# Antibody Fv substitutions against the protease Prp

The target is the ribosomal processing cysteine protease Prp from Eubacteriales.

Target sequence: MINRIEFFKSGDMLTGFECKGHTGFADEGNDVLCAFISSACYLTANTITDVIKLDARASASDGYMSLRIKSSPEKAQDILNGLVLHMTELQKDYPQNIKVTISEV

Starting Fv, with heavy (HC) and light (LC) chains each numbered sequentially: VH: EVKLQQSGAELVKPGASVKLSCTASGFTSRAGLLHWVKQRPGQGLEWIGRIFPALALAKYDPKFQGKATITVDMYSNIAYLRLTSLTSEDTAVYYCGRPFDEASRSLWGAGTTVTVSS VL: DIELTQSPSSVPVTLGESVSISCRSSTSSNDFDGDYLLYWFLQRPGQSPQLLIYYASKLASGVSDRFSGSGSGTDFTLRISRVEAGDFGVYYCLQADLHQDTFGSGTKLEIK

Co-folded model of the target and the binder:
Amino acid sequence: MINRIEFFKSGDMLTGFECKGHTGFADEGNDVLCAFISSACYLTANTITDVIKLDARASASDGYMSLRIKSSPEKAQDILNGLVLHMTELQKDYPQNIKVTISEV
Amino acid sequence: EVKLQQSGAELVKPGASVKLSCTASGFTSRAGLLHWVKQRPGQGLEWIGRIFPALALAKYDPKFQGKATITVDMYSNIAYLRLTSLTSEDTAVYYCGRPFDEASRSLWGAGTTVTVSS
Amino acid sequence: DIELTQSPSSVPVTLGESVSISCRSSTSSNDFDGDYLLYWFLQRPGQSPQLLIYYASKLASGVSDRFSGSGSGTDFTLRISRVEAGDFGVYYCLQADLHQDTFGSGTKLEIK
Repeated sequence: MINRIEFFKSGDMLTGFECKGHTGFADEGNDVLCAFISSACYLTANTITDVIKLDARASASDGYMSLRIKSSPEKAQDILNGLVLHMTELQKDYPQNIKVTISEV
Repeated sequence: EVKLQQSGAELVKPGASVKLSCTASGFTSRAGLLHWVKQRPGQGLEWIGRIFPALALAKYDPKFQGKATITVDMYSNIAYLRLTSLTSEDTAVYYCGRPFDEASRSLWGAGTTVTVSS
Repeated sequence: DIELTQSPSSVPVTLGESVSISCRSSTSSNDFDGDYLLYWFLQRPGQSPQLLIYYASKLASGVSDRFSGSGSGTDFTLRISRVEAGDFGVYYCLQADLHQDTFGSGTKLEIK
């Protein structure tokens, strides 16, 4: 099972992310890893929408989360870069289960 | 066997509170969202809220803010729905479920009937 | 805030016919990756809901390919080909979001 997180950027600024992974009736090992990933994504999305209060489109379901900032993303750069760091560190520990990419939009 | 087992029917008086349970067996659910849904007799489905079990992080439809509280016990794999200040409007069947799955399976409890009667 | 309106509210159908059911969302936007978190469920009398379609167009596990979903933005359609006896019940769309999910108003499929 591959958990994929794709970050989006415009120039030098991150503008959002999309996280996809299988979260069905997982065994214990996969359940824990999915929980780590989902927890970090929720922290990031809730911080951007409810704490920083940027204008953003965010969606979530089992095994899915996406967030796209509609306004200036400047105030979200620290939290988004924190998520990038977090996920790339997890990828080092779980290279068969996590794929992190960054794409220009 | 993978299933969600819901607690039994409840007959309660107006103004009281009730706590419904939903027990997951045959799987772990730290990352999967657990949802609660209301259906009044002869009416459609109403989404109450959901919980992310790993953080006990719940979200609610605004209509249910202050009415419903969703909690989870991670160690027993039991989720709860507490309803307060019951009125006849709360008479319904309440479902727990994991209605969405990227692997295209969903899981629902059989529902718990709550009847609010004087 | 988000409202999902289904049409028709009920539709009588003869076995073997095909039928389409509409779901319209009050929230208008194209999603990021073209994946809409829109789902279709069937609830047969006295039963829990059953997932049919996820991400607007993808068939749930074990569901007949007589069911198909389509649409984008705010307008979505469920199509049922060659209706069978087991297809009767109430169909619901649902839109998932970060802060809340919303069920559609429901469409009852009944025998003509």

Every structure and binding outcome here comes from computation, with nothing measured.

## Trial 1: HC L33Y

HC L33Y is predicted to impair binding severely. In CDR-H1, the leucine packs against target S61 and D62 and hydrogen bonds to D62 through its backbone. The tyrosine variant cannot be placed reliably on the target, perhaps because the ring is too large for this spot.

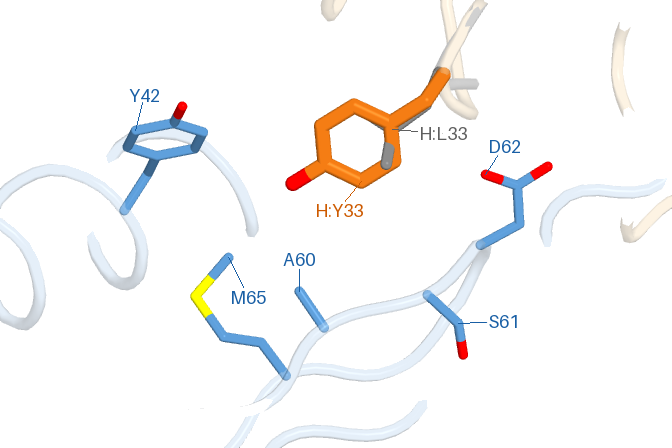
HC L33Y near target Y42, S61 and D62, with the old side chain gray, the new one orange and target residues blue. The close-ups each come from a single predicted structure, whose polar contacts are dashed; the text follows the consensus of the predictions, so the two can differ.

## Trial 2: LC N30T

With LC N30T, predicted binding is sharply reduced. This CDR-L1 asparagine has no consistent target contact, and the threonine variant has no dependable bound structure. The contacts do not explain the loss.

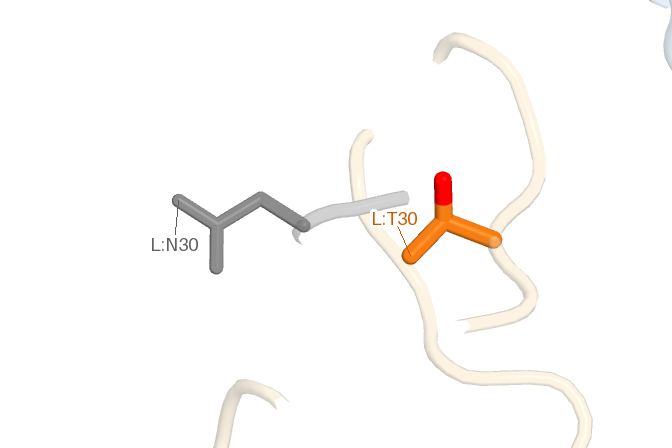
LC N30T laid onto the earlier design's pose, with no target residue close enough to draw.

## Trial 3: HC R50I/R98L and LC L98Y

HC R50I/R98L with LC L98Y gives a poorer predicted binder. HC R50 only grazes target Y42 and A60, but HC R98 in CDR-H3 forms a salt bridge with target D62 and hydrogen bonds to the T23 backbone. A leucine side chain can do neither. LC L98 in CDR-L3 packs against target Y42 and A58, where tyrosine might crowd. The variant's placement is uncertain, and the effects cannot be separated.

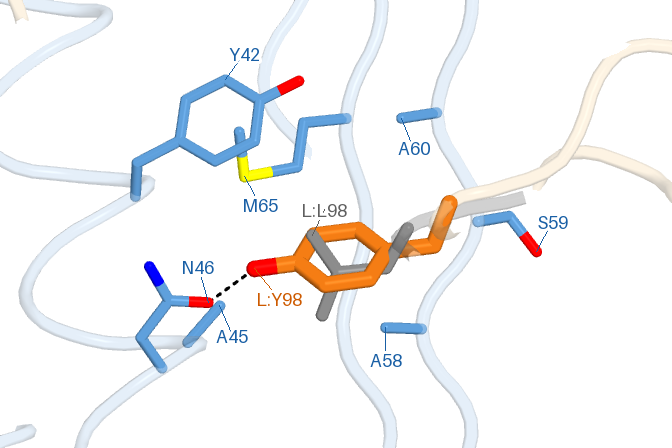
LC L98Y near target Y42, A45 and A58.

## Trial 4: LC F32Y/A96W

The modelled interface deteriorates badly with LC F32Y/A96W. In CDR-L1, F32 rests on target strand residues F8, E18 and R68, while A96 in CDR-L3 just reaches target S59, A60 and S61. No convincing complex emerges. Tryptophan adds far more bulk than tyrosine's hydroxyl, making it a plausible but unproven cause.

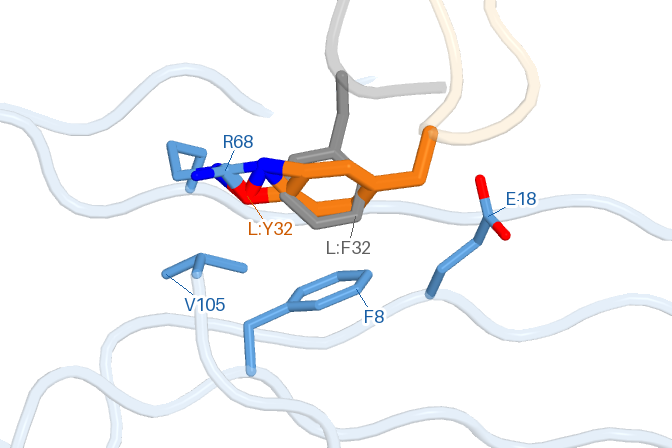
LC F32Y near target F8, E18 and R68.

## Trial 5: HC A54L/L107Q

HC A54L/L107Q is predicted to be deleterious. A54 in CDR-H2 lightly touches target A35, and L107 in CDR-H3 packs against target F25. The variant has no reliable pose. Polar glutamine may be a weaker partner for that aromatic ring, although added bulk at HC 54 could also be responsible.

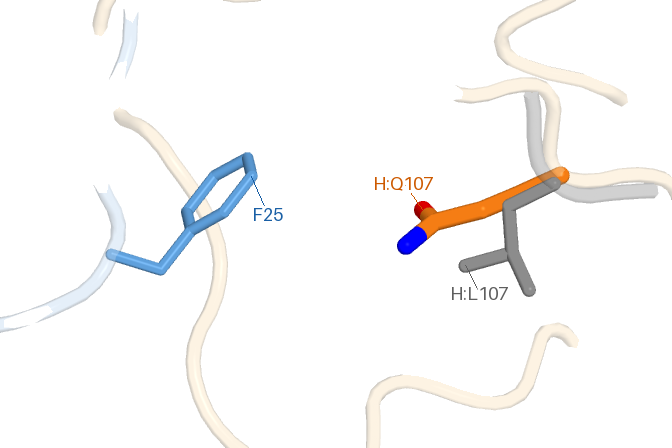
HC L107Q beside target F25.

## Trial 6: HC A31D/G32L/R50K

HC A31D/G32L/R50K yields a much poorer predicted binder. HC A31 packs on target helix residues C34 and A35, and its backbone hydrogen bonds to target D31. HC G32 skims target D62, and HC R50 is also a marginal contact. The new complex is not modelled with confidence. Placing one aspartate beside another could cause repulsion, and leucine may not fit where glycine does.

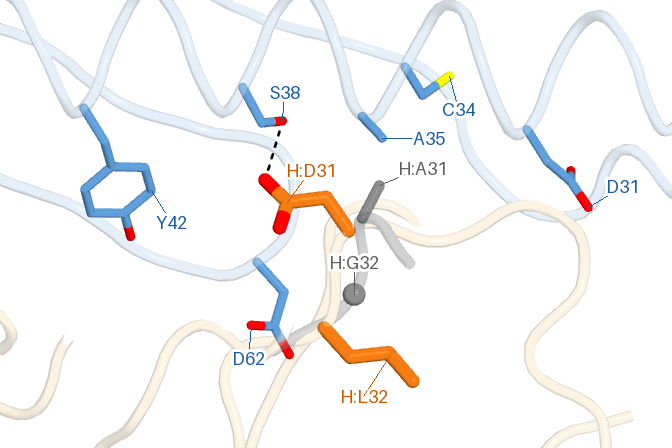
HC A31D/G32L near target D31, C34, A35 and D62.

## Trial 7: HC L55S and LC D33A

HC L55S with LC D33A leaves predicted binding essentially unchanged. Serine gives up the CDR-H2 leucine's packing on target S39, and nearby HC L57 loses its contact with target Y42. LC D33 has no regular partner, while its replacement brushes target E18. Either the lost packing matters little, or removing a negative charge near E18 compensates. The starting Fv remains the working design.

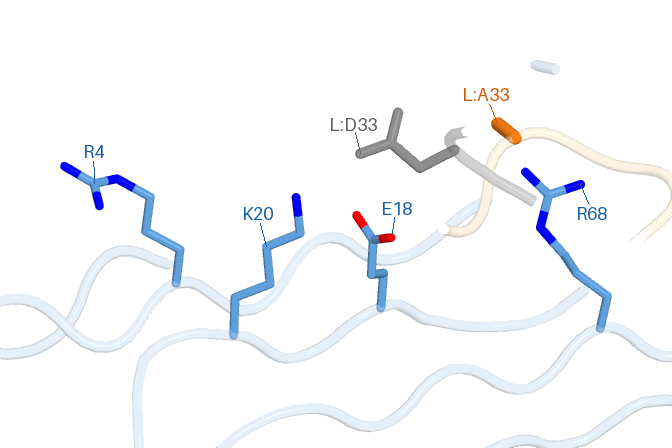
LC D33A near target E18, K20 and R68.

## Trial 8: HC L33Y/K59R

Predicted binding is reduced by HC L33Y/K59R. Tyrosine again replaces the leucine lying against target S61 and D62. Arginine keeps the charge with which HC K59, in CDR-H2, pairs with target D50, but no trustworthy pose shows whether that salt bridge survives. HC L33Y is predicted to be deleterious alone, so it is the likelier cause.

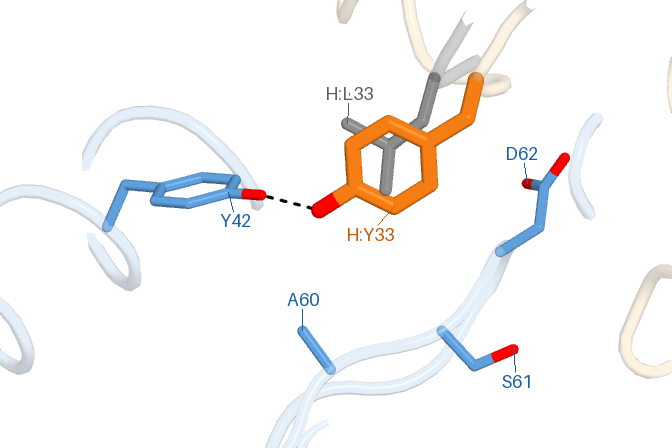
HC L33Y near target Y42, A60, S61 and D62.

## Trial 9: HC L107N and LC S29G/F32Y

HC L107N with LC S29G/F32Y is predicted to impair binding. Asparagine keeps only a glancing contact with target F25. LC Y32 packs against target R57 and R68, losing the phenylalanine's contacts with F8 and E18, and LC 29 stays peripheral. In CDR-H1, HC S29 takes over from T28 in hydrogen bonding to target D31, while packing on target V32 and A35 disappears.

Both polar replacements of HC L107 occur in poorer predicted binders, which suggests a hydrophobic preference, though neither is tested alone.

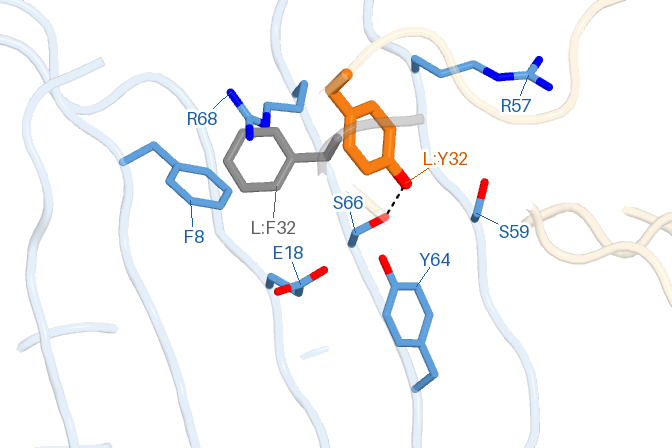
LC F32Y near target F8, E18, R57 and R68.

## Trial 10: HC G32P

HC G32P is predicted to be strongly deleterious. The glycine makes only slight contact with target D62, and the proline variant finds no convincing pose. Together with the leucine in trial 6, this suggests that CDR-H1 needs glycine's small size or backbone freedom here.

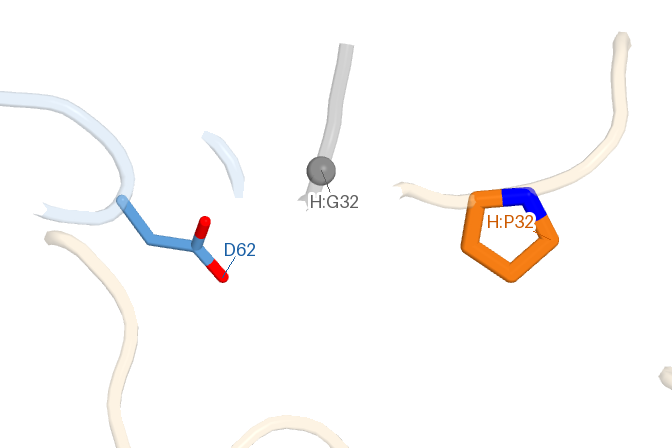
HC G32P laid onto the earlier design's pose, near target D62.

## Trial 11: HC L55Y/S106V

With HC L55Y/S106V, the modelled interface deteriorates markedly. L55 packs against target S39, whereas S106 in CDR-H3 has no persistent target contact. The variant's binding mode is unresolved. Since the smaller serine is tolerated at HC 55 in trial 7, tyrosine may crowd the target helix, but valine could instead disturb CDR-H3.

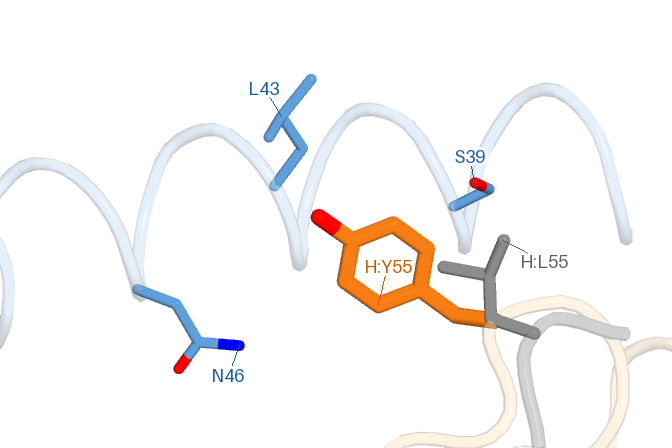
HC L55Y near target S39, L43 and N46.

## Trial 12: HC A31N/F100M and LC D97E

Predicted binding is improved by HC A31N/F100M with LC D97E. HC N31 keeps the alanine's packing on target C34 and A35 and hydrogen bonds to the backbone of target D31 and A35. Its neutral amide can donate such bonds, unlike the aspartate tried earlier. In CDR-L3, the longer E97 turns a faint contact into a hydrogen bond with target S59. HC M100, like the phenylalanine, only brushes target S61 and D62.

Elsewhere, LC D35 and H99 gain hydrogen bonds to target Y64 and T49, respectively. HC T28 and R30 lose theirs to target D31, and R30 leaves target V32. The new polar contacts plausibly outweigh these losses, though no single substitution can be credited. This becomes the working design.

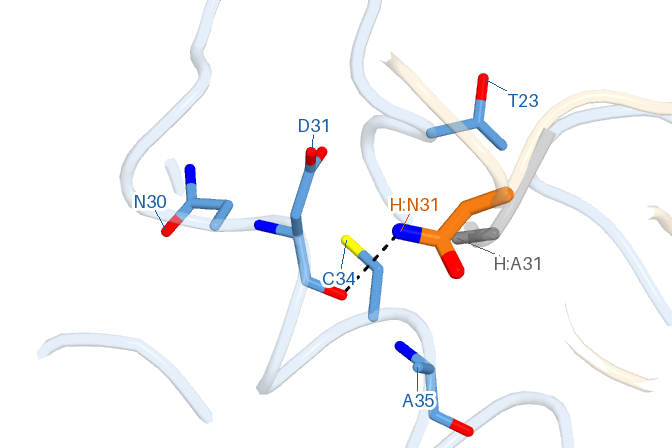
HC A31N near target D31, C34 and A35.

## Trial 13: HC L33F/R50E

HC L33F/R50E is predicted to impair binding greatly. L33 packs on target S61 and keeps its backbone hydrogen bond to D62, while R50 scarcely reaches target A60. No reliable complex is obtained. A second aromatic at HC 33 fits the idea of limited room, but the charge reversal at HC 50 may contribute too.

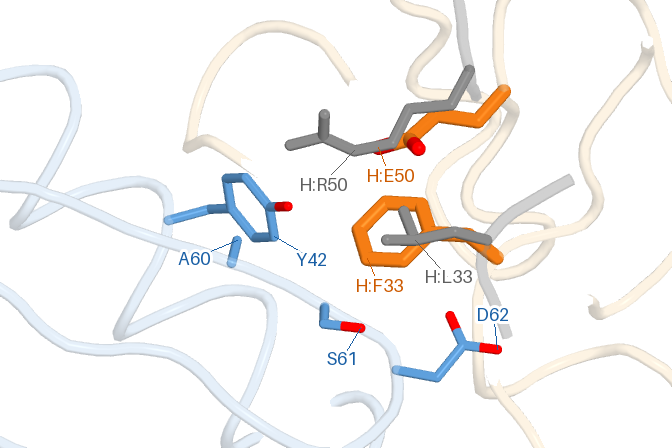
HC L33F/R50E near target Y42, A60, S61 and D62.

## Trial 14: HC F52D/R98N

HC F52D/R98N is a far poorer predicted binder. In CDR-H2, F52 packs against target helix residues S38 and Y42, and HC R98 forms a salt bridge with target D62. The substitutions remove both the ring and the positive charge, leaving the pose uncertain. Either change could account for the drop.

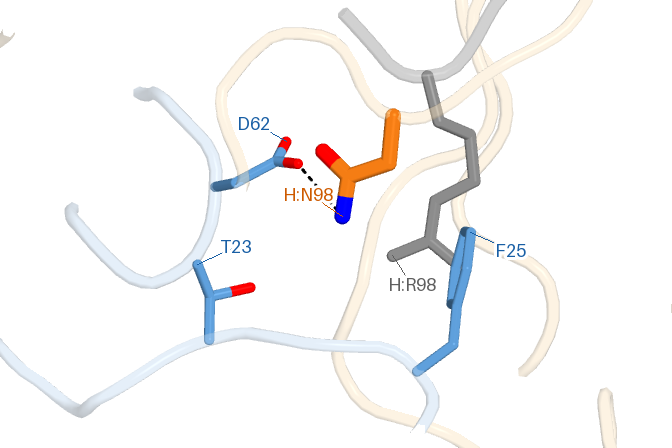
HC R98N near target T23, F25 and D62.

## Trial 15: HC F52H

The modelled interface improves with HC F52H. Histidine keeps the packing on target S38 but not on Y42. HC L55 gains contact with target S38, while LC L37 loses its packing on target S61. A smaller, more polar ring may sit more comfortably beside the serine, although the contacts alone do not explain the gain. The substitution joins the working design.

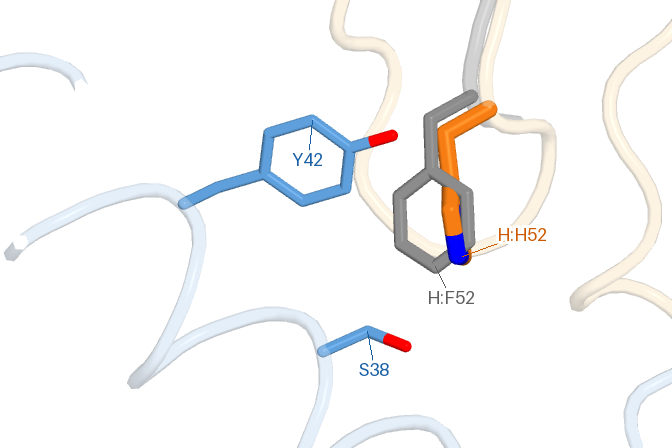
HC F52H beside target S38 and Y42.

## Trial 16: HC A103S

HC A103S is predicted to be neutral. Neither side chain makes a lasting target contact from this CDR-H3 position, so the added hydroxyl presumably has no partner there. The working design keeps alanine.

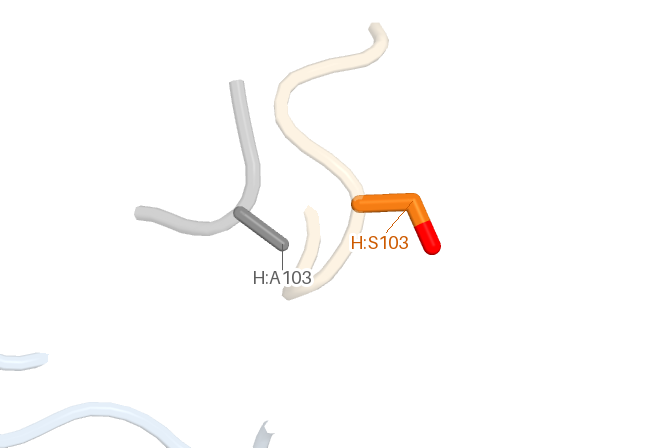
HC A103S, with no target residue close enough to draw.

## Trial 17: LC D35I/H99N

LC D35I/H99N is predicted to be beneficial. In CDR-L1, isoleucine trades the aspartate's salt bridge with target K20 for packing on target Y64. In CDR-L3, asparagine loses the histidine's hydrogen bond to target T49 and only grazes N46. HC T28 and L107 gain packing on target F25, and HC L33 on D62, while HC R98 loses its salt bridge to D62.

Better packing may outweigh the lost polar bonds, and isoleucine also removes a negative charge from the neighbourhood of target E18. Both substitutions enter the working design, with their separate contributions unknown.

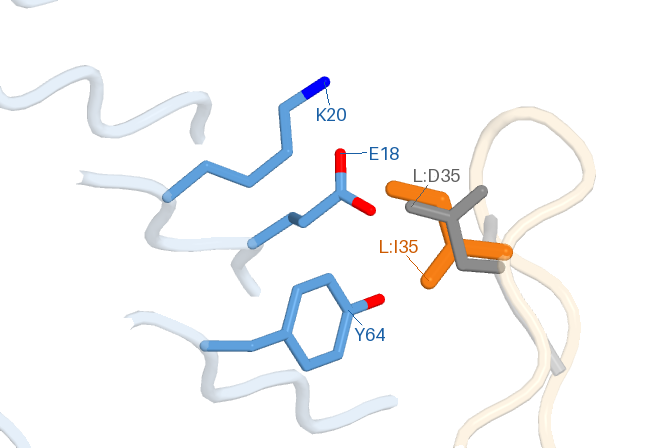
LC D35I near target E18, K20 and Y64.

## Trial 18: HC H52D

Predicted binding is greatly reduced by HC H52D. Histidine now touches target S38 and Y42 only lightly, and aspartate retains just the faint S38 contact. HC N31 gains packing on target D31 and LC L98 on M65. However, HC T28 leaves target F25, and the hydrogen bonds from HC S29 to target D31 and HC N31 to target A35 vanish. As in trial 14, a carboxylate seems ill suited to this uncharged patch. Histidine stays.

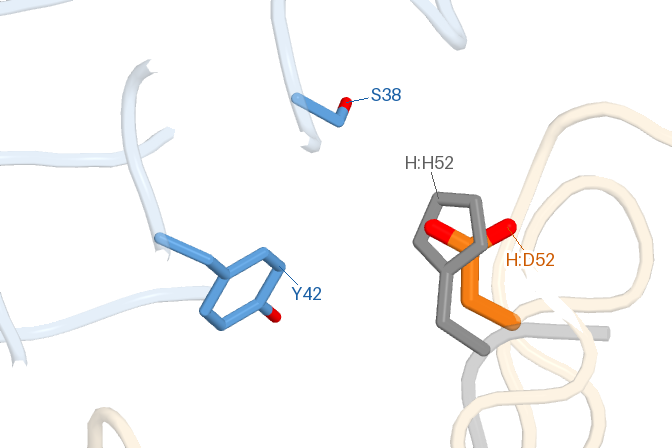
HC H52D beside target S38 and Y42.

## What the predictions favor

The best design comes from trial 17 and carries HC A31N/F52H/F100M and LC D35I/D97E/H99N. It has a confidently modelled interface and is a much better predicted binder than the starting Fv.

Final sequence: VH: EVKLQQSGAELVKPGASVKLSCTASGFTSRNGLLHWVKQRPGQGLEWIGRIHPALALAKYDPKFQGKATITVDMYSNIAYLRLTSLTSEDTAVYYCGRPMDEASRSLWGAGTTVTVSS VL: DIELTQSPSSVPVTLGESVSISCRSSTSSNDFDGIYLLYWFLQRPGQSPQLLIYYASKLASGVSDRFSGSGSGTDFTLRISRVEAGDFGVYYCLQAELNQDTFGSGTKLEIK

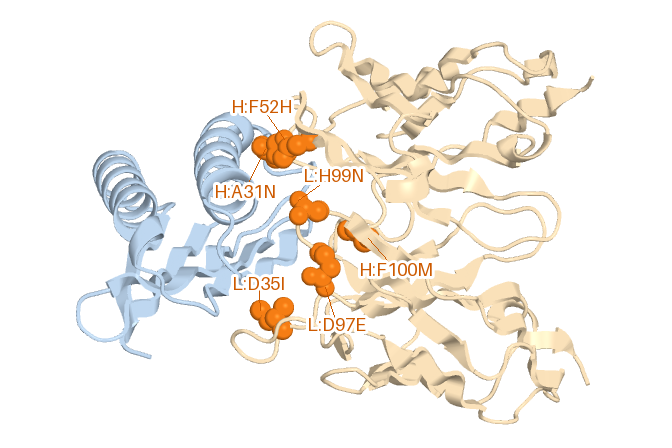
The final complex, with the target pale blue, the binder pale orange and side chains that differ from the start as orange spheres.

Along the target's helical surface, the predictions favor neutral polar groups. HC S29 and N31 hydrogen bond around target D31 and A35, and histidine is preferred at HC 52 beside S38. HC L55 and L57 cover target S38, S39 and Y42, though that packing appears negotiable. In the target's loops, F25 is met by HC V2, F27, T28 and L107, while HC G32 and L33 suit the S61–D62 turn.

On the target's strands, the favored design relies on hydrophobic side chains: LC F32 over F8, E18 and R68, I35 and L37 against Y64, and L98 between A58 and helical Y42. Polar contacts add to these, with LC Y39 bonding to target S61, LC E97 to R57 and S59, and LC D33 to K20, despite the nearby acidic E6 and E18.

The clearest things to avoid are tyrosine at HC 33, proline at HC 32, aspartate at HC 52 and, for reasons unexplained, threonine at LC 30. Combined substitutions argue more tentatively against polar residues at HC 107, an acid at HC 31 and large rings at HC 55 or LC 96.